# Helix and strand contacts in a minibinder for a Streptomyces signal peptidase

A helical tryptophan, with a loop arginine beside it, marked one end of the binding site on this S26 family signal peptidase from Streptomyces. From there the site ran across a largely hydrophobic sheet to an open strand edge.

Target sequence: MSERGREPTAPFGVAEVSGPSMYPTLRQGDQLLVHYGARVRPGDVAVLRHPLQQDLLIVKRLVERRGGGWWVLGDNPGAEGDSRVFGAVPPELLLGRVCGRFRPRRPDQRSAAAVASWVLTAVRPVLCDRSVSRRLRAR

Starting binder, 79 residues: SAEEEAEEKYEEIMQKIAEFFAERIKKNPKLANYYPNLFFQLAPLLRDLLGVKSDEVPVLRIKKGGDVELVYKKFQRVQ

Co-folded model of the target and the binder:
């Protein structure tokens, strides 16, 4: 059977970031567009099912293929809970690639200047970054 | 009410954007890979600016033949 869940036309999902593991790339409360079944490469940010906690979804950066799976790390050097703890993630647990990020406006951003600044920074693509993956390997 | 007017305006704008994207996808099918992300970025921005509150987000679903559908979804938590 081919890997049908990796087709480019698979549906999109949405997710909300909880916790600090991808700081500064992603922050608590960021809203993500997830392309389920998309092809992935080292440097991409992905949503995966946690290999040891069946109901937990995680968002991590794909660093490299290892042992038929993916070695994944959070972008936050001060956080744990990635492959350093649970090893490579089997590919069947990879759910999708994160391709967009929206950062909601905070309640204290109300002045015209704060709103203008927010509009300029709220929307970001989440890009593949192999240089970040290389730096994460050095940790 | 002002709240109902804001929501109706938001929905009208988002529907018009979706229709514009559908027309462009019919002319250039490669845009089907780009427009869902752009739509996702525009929807919550406009919702905030218009003062509309909702715990659901419209996501653009592209159907065979290039037609589009808005699917409202709640966020899954990811750590």
């Amino acid at each position: 059977m081919s890997e049908r869940g990796r087709e480019p036309t698979a549906p999109f999902g949405v997710a909300e970031v909880s916790g600090p593991s991808m700081y500064p790339t992603l922050r608590q409360g960021d809203q993500l567009l997830v392309h389920y079944g998309a092809r992935v490469r080292p440097g991409d940010v992905a949503v995966l099912r946690h290999p040891l906690q069946q109901d937990l979804l995680i968002v991590k950066r794909l660093v490299e293929r290892r042992g038929g799976g993916w070695w994944v790390l959070g972008d936050n050097p001060g956080a744990e809970g990635d492959s350093r703890v649970f090893g490579a993630v089997p590919p069947e647990l990879l759910l999708g690639r994160v391709c967009g990020r929206f950062r909601p406006r905070r309640p204290d951003q109300r002045s015209a200047a704060a709103v203008a600044s927010w509009v300029l920074t709220a929307v970001r693509p989440v890009l593949c970054d192999r240089s970040v993956s290389r730096r994460l390997r050095a940790r | 009410s002002a709240e109902e007017e804001a929501e109706e305006k938001y929905e009208e704008i988002m529907q018009k954007i979706a229709e514009f994207f559908a027309e462009r996808i019919k002319k250039n099918p490669k845009l089907a890979n780009y427009y869902p992300n752009l739509f996702f970025q525009l929807a919550p921005l406009l919702r905030d600016l218009l003062g509309v509150k909702s715990d659901e987000v419209p996501v653009l679903r592209i159907k065979k033949g290039g037609d589009v559908e808005l699917v409202y979804k709640k966020f899954q938590r990811v750590q």

The binder laid its second helix across the target's sheet toward W118 and R105, and paired its C-terminal strand with target residues V14 to S18. All structures and effects on binding were computed, not measured.

## The interface helix and the terminal strand

The first mutant was P36G+L45H, both in the binder's helix. P36 had rested on target F12, and L45 among target F102, W118 and V119. The pair ranked far lower than the start. G36 made no lasting contact, while H45 kept leucine's partners, reached target A122 and hydrogen-bonded to the V119 backbone. Either a flexible glycine in the helix or a polar ring in hydrophobic surroundings could have been responsible.

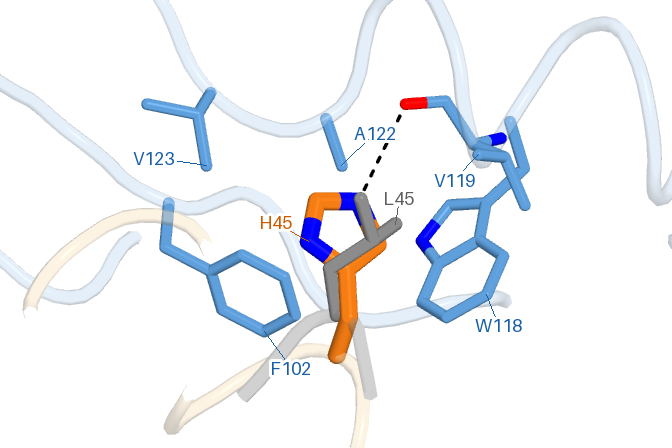
L45H, with the old side chain in gray, the new in orange, and target F102, W118, V119 and A122 in blue. Each close-up shows one of several predicted models, with close polar atoms joined by dashes; a bond that most other predictions lack is treated as absent in the text.

In D48T+V78A, the helix gave up an aspartate that lay against target W118 and formed a salt bridge with R105. The terminal strand gave up a valine nestled among target A15, V17, V47, L57 and V59. Binding was predicted to be severely impaired. The binder could not be placed reliably, so neither its contacts nor each mutation's share could be judged.

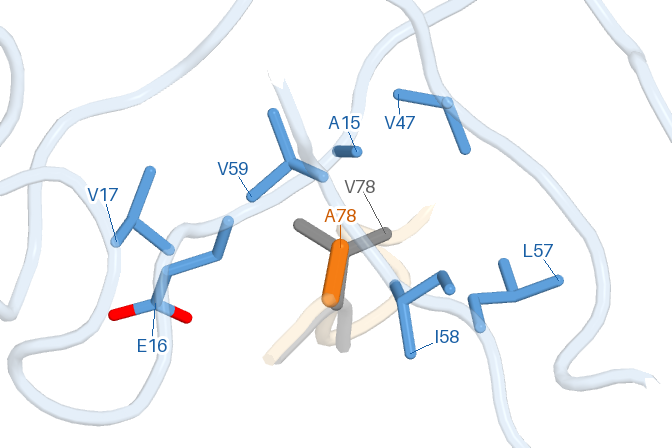
V78A among target A15, V17, V47, L57 and V59.

N37I replaced a helix asparagine that touched target L33 and hydrogen-bonded to the backbone of C99. It ranked higher and became the running best. Isoleucine lay against both residues, and binder F40 gained contact with target R101. Nonpolar packing here was apparently worth more than the hydrogen bond.

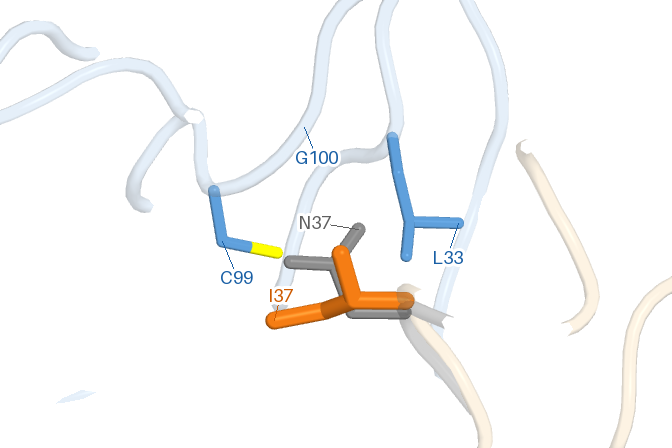
N37I beside target L33, C99 and G100.

L45S+Q79L altered the leucine facing target F102, W118 and V119, along with the last residue, which touched target L56 and bonded through its backbone to L57, V59 and K60. The combination was predicted to destabilize the complex. S45 only grazed F102 and W118, while L79 gained target S18 but lost the bond to V59. Lost hydrophobic contact at 45 was a plausible cause, though it was not isolated.

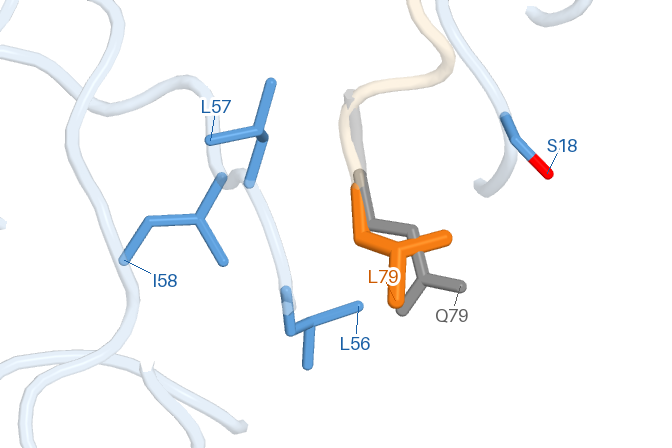
Q79L near target S18, L56 and L57.

D48Y put an aromatic ring in place of the aspartate beside target R105 and W118. This mutant ranked lower than the running best. Tyrosine touched both and hydrogen-bonded to R105, suggesting that a neutral hydrogen bond could not replace the salt bridge.

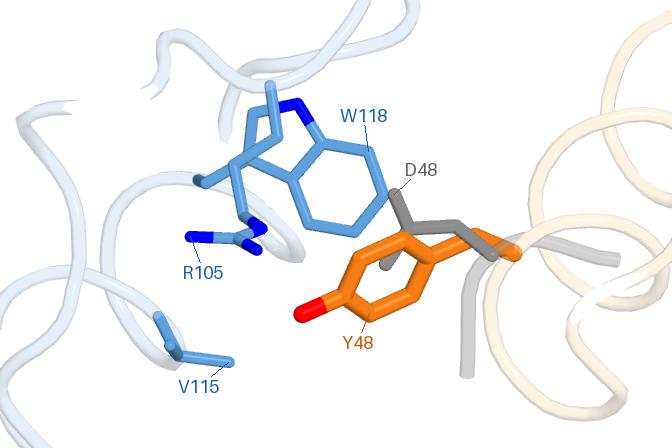
D48Y with target R105, V115 and W118.

P44I+I62H changed a helix proline lying on target F102 and a first-strand isoleucine with no regular target partner. The pair was predicted to impair binding. I44 still met F102 and H62 stayed off the interface, but binder F40 lost target Q31, R101 and F102. The branched isoleucine may have shifted the helix, or histidine may have disturbed the binder's own fold.

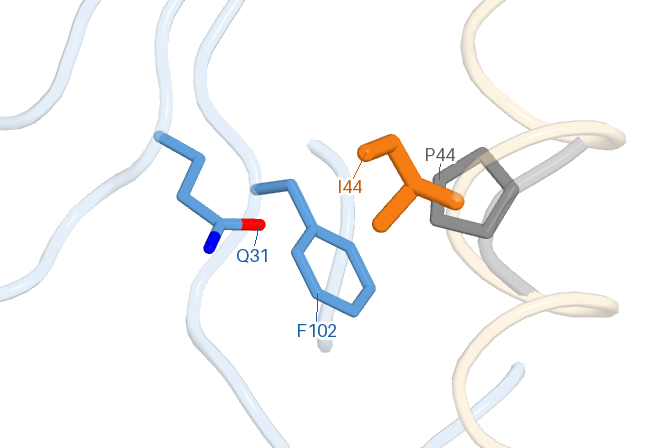
P44I next to target Q31 and F102.

V78T exchanged a methyl for a hydroxyl in the pocket lined by target A15, V17, V47, L57 and V59. It ranked lower. Threonine preserved the strand pairing, added a hydrogen bond to the target's E16 backbone and touched I58, but lost A15 and V17. The new bond probably did not repay the cost of removing a hydroxyl from water.

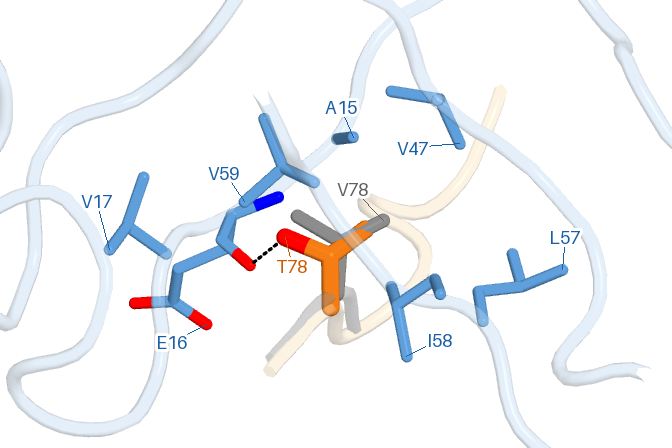
V78T amid target A15, E16, V17, V47 and I58.

## The tryptophan end and the face of the sheet

D48N+K64P combined a change to the partner of target R105 with one at a loop lysine outside the interface. The complex was predicted to be destabilized. N48 kept target W118 and hydrogen-bonded to R105, while P64 made no steady contact. Loss of the charge pair would fit the tyrosine result, although the proline may have contributed.

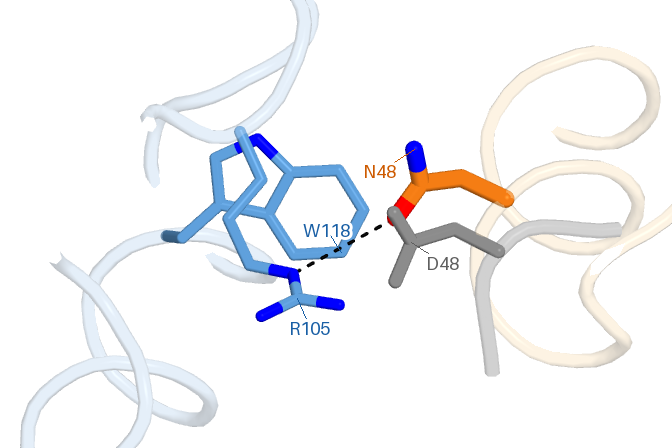
D48N facing target R105 and W118.

L49V shortened a helix residue that leaned on target W118. The ranking was essentially unchanged, and the mutation was not kept. V49 no longer held a target contact and binder L45 lost target V119, so these contacts seemed to contribute little.

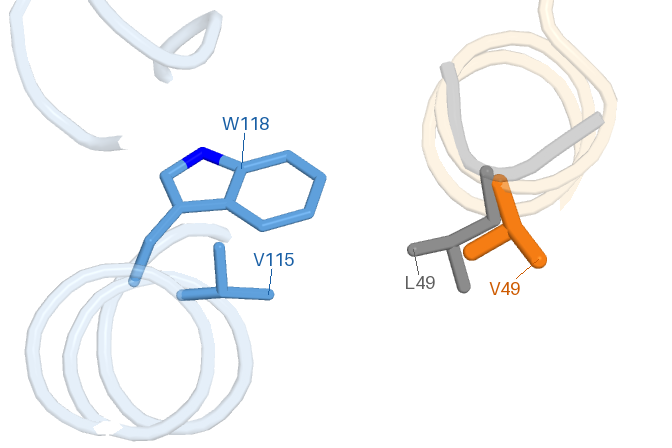
L49V near target V115 and W118.

V59P fell in the binder's first strand, where valine only brushed target F12, V14 and L33. It ranked far lower. Proline retained a faint contact with F12, while binder I37 lost target C99 and binder R77 lost target S18. These shifts hardly explained so large a drop. Proline lacks a backbone NH and may have disrupted the binder's own sheet.

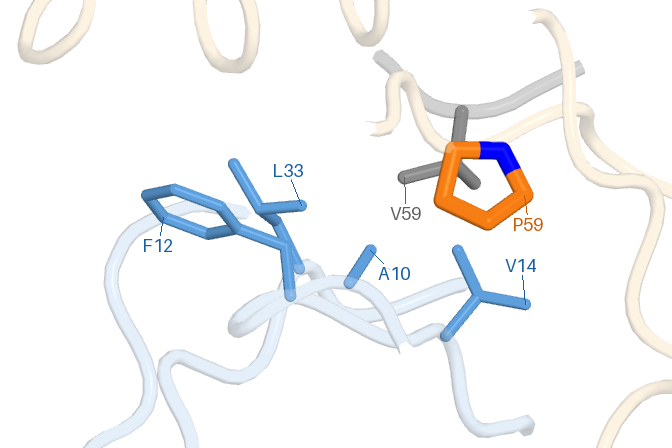
Binder V59P opposite target A10, F12, V14 and L33.

D48E lengthened the acid paired with target R105 by a methylene. It was predicted to impair binding. Glutamate lay against target F102 and W118 and formed no salt bridge, which suggested that the placement of the charge mattered as well as its presence.

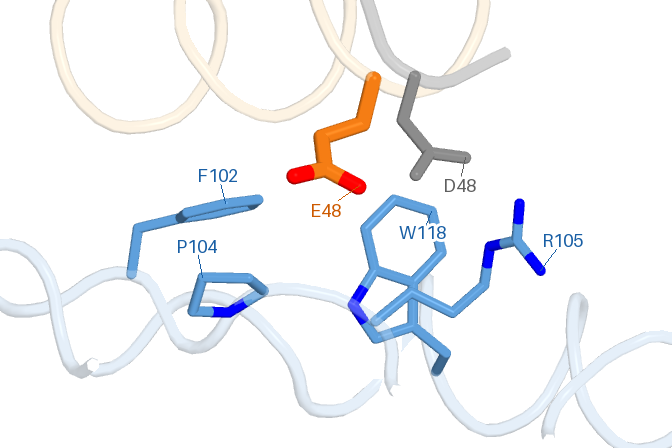
D48E with target F102, R105 and W118.

## The middle of the helix and the strand edge

P44Y+V78Q enlarged both the proline on target F102 and the valine in the pocket around target V47. The mutant ranked far below the running best. Y44 kept F102 and hydrogen-bonded to target Q31, while Q78 maintained the strand pairing but lost target V17. A polar amide in that pocket was a likely liability, given V78T, but tyrosine's part remained unknown.

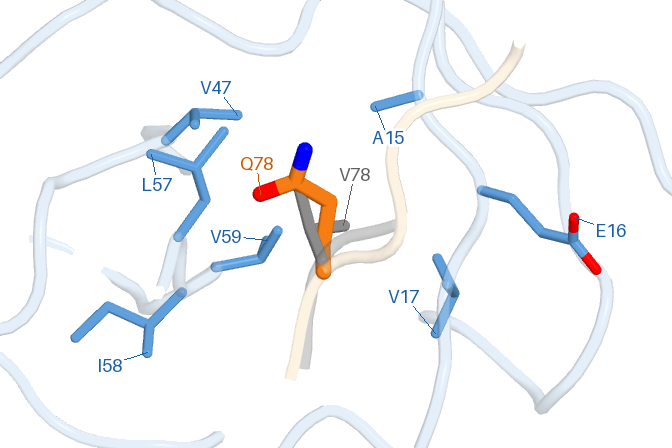
V78Q among target A15, E16, V17, V47, L57 and V59.

P44M+Q76L changed the same proline on F102 and a terminal-strand glutamine that paired with target V14 and E16, touched L57 and hydrogen-bonded to Y36. Predicted to improve binding, both mutations joined N37I in the running best. M44 stayed on F102. L76 kept the pairing and L57, lost the Y36 bond and gained target A15. A better hydrophobic fit at either position could have accounted for the gain.

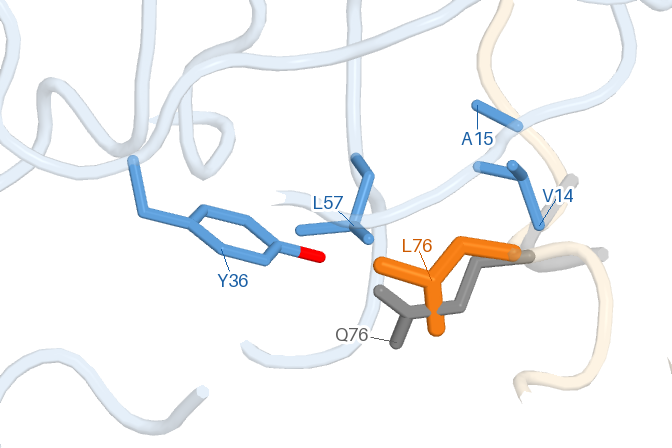
Q76L beside target V14, A15, Y36 and L57.

Q79M replaced the terminal glutamine, which touched target L56 and bonded to L57, V59 and K60. It ranked about level with the new running best and was not carried forward. Methionine kept all those contacts. The hydrogen bonds came from the binder's backbone, which probably explained why the side chain mattered little.

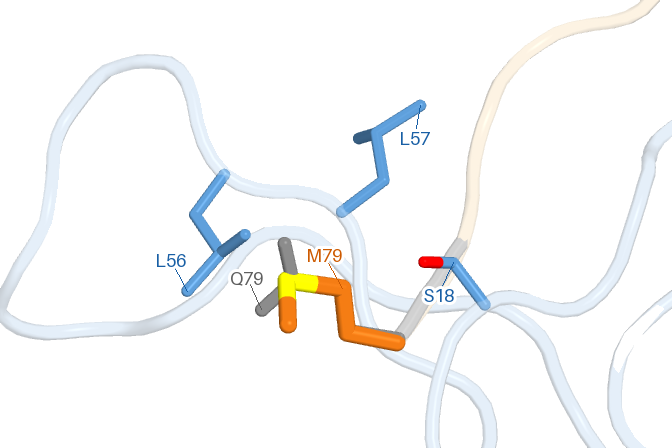
Q79M alongside target S18, L56 and L57.

F40V removed a helix ring that spanned target V14, L32, L33, G100, R101 and F102. Predicted binding scarcely changed, and F40 was retained. Valine reached only L33, while binder I37 picked up target F12 and binder M44 picked up target V14. These neighbors may have compensated, a reminder that a residue with many contacts need not be essential.

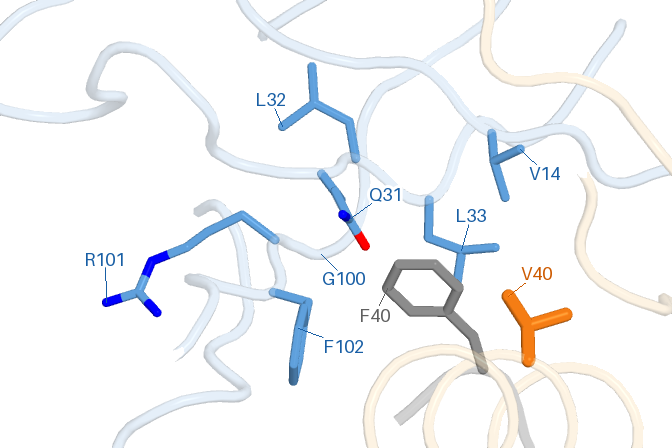
F40V over target V14, L32, L33, R101 and F102.

Q41A+L45I changed a helix glutamine resting on target V123 and the leucine among target F102, W118 and V119. The pair was predicted to stabilize the complex and became the running best. A41 still met V123, I45 kept W118 and V119 but left F102, and binder D48 traded a bond to the backbone of target R105 for packing against that residue. Alanine's preference for helices or isoleucine's shape may have helped, but neither was tested alone.

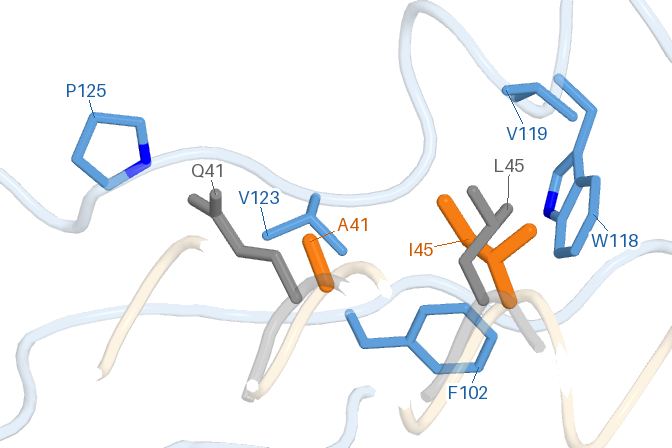
Q41A+L45I facing target F102, W118, V119 and V123.

## The whole interface

The best design overall carried N37I+Q41A+P44M+L45I+Q76L. It ranked far higher than the start, and its interface was predicted with confidence.

Final binder: SAEEEAEEKYEEIMQKIAEFFAERIKKNPKLANYYPILFFALAMILRDLLGVKSDEVPVLRIKKGGDVELVYKKFLRVQ

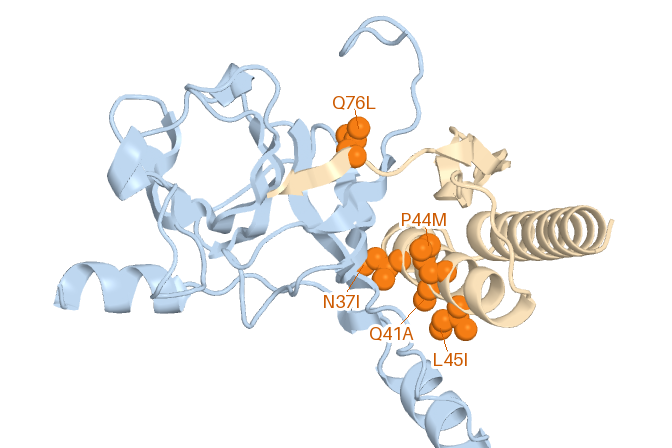
The final complex, with the target in pale blue, the binder in pale orange and side chains that differ from the start as orange spheres.

The predictions favored a helix with a hydrophobic face and a precisely placed charge. Isoleucine at binder position 37, beside target C99, was the only gain traced to a single mutation. Binder A41, M44 and I45, each introduced as part of a pair, covered target V123, F102, W118 and V119. Position 48 did best as aspartate, salt-bridged to target R105, and even glutamate fell short. Positions 40 and 49 each tolerated valine.

Along the target's V14 to S18 edge, the predictions favored backbone pairing, with leucine at binder position 76 and a compact, nonpolar valine at 78. Position 79 accepted either glutamine or methionine. They argued against polar residues at 78, replacement of D48 and proline at binder position 59, and, less certainly, against polar residues at 45.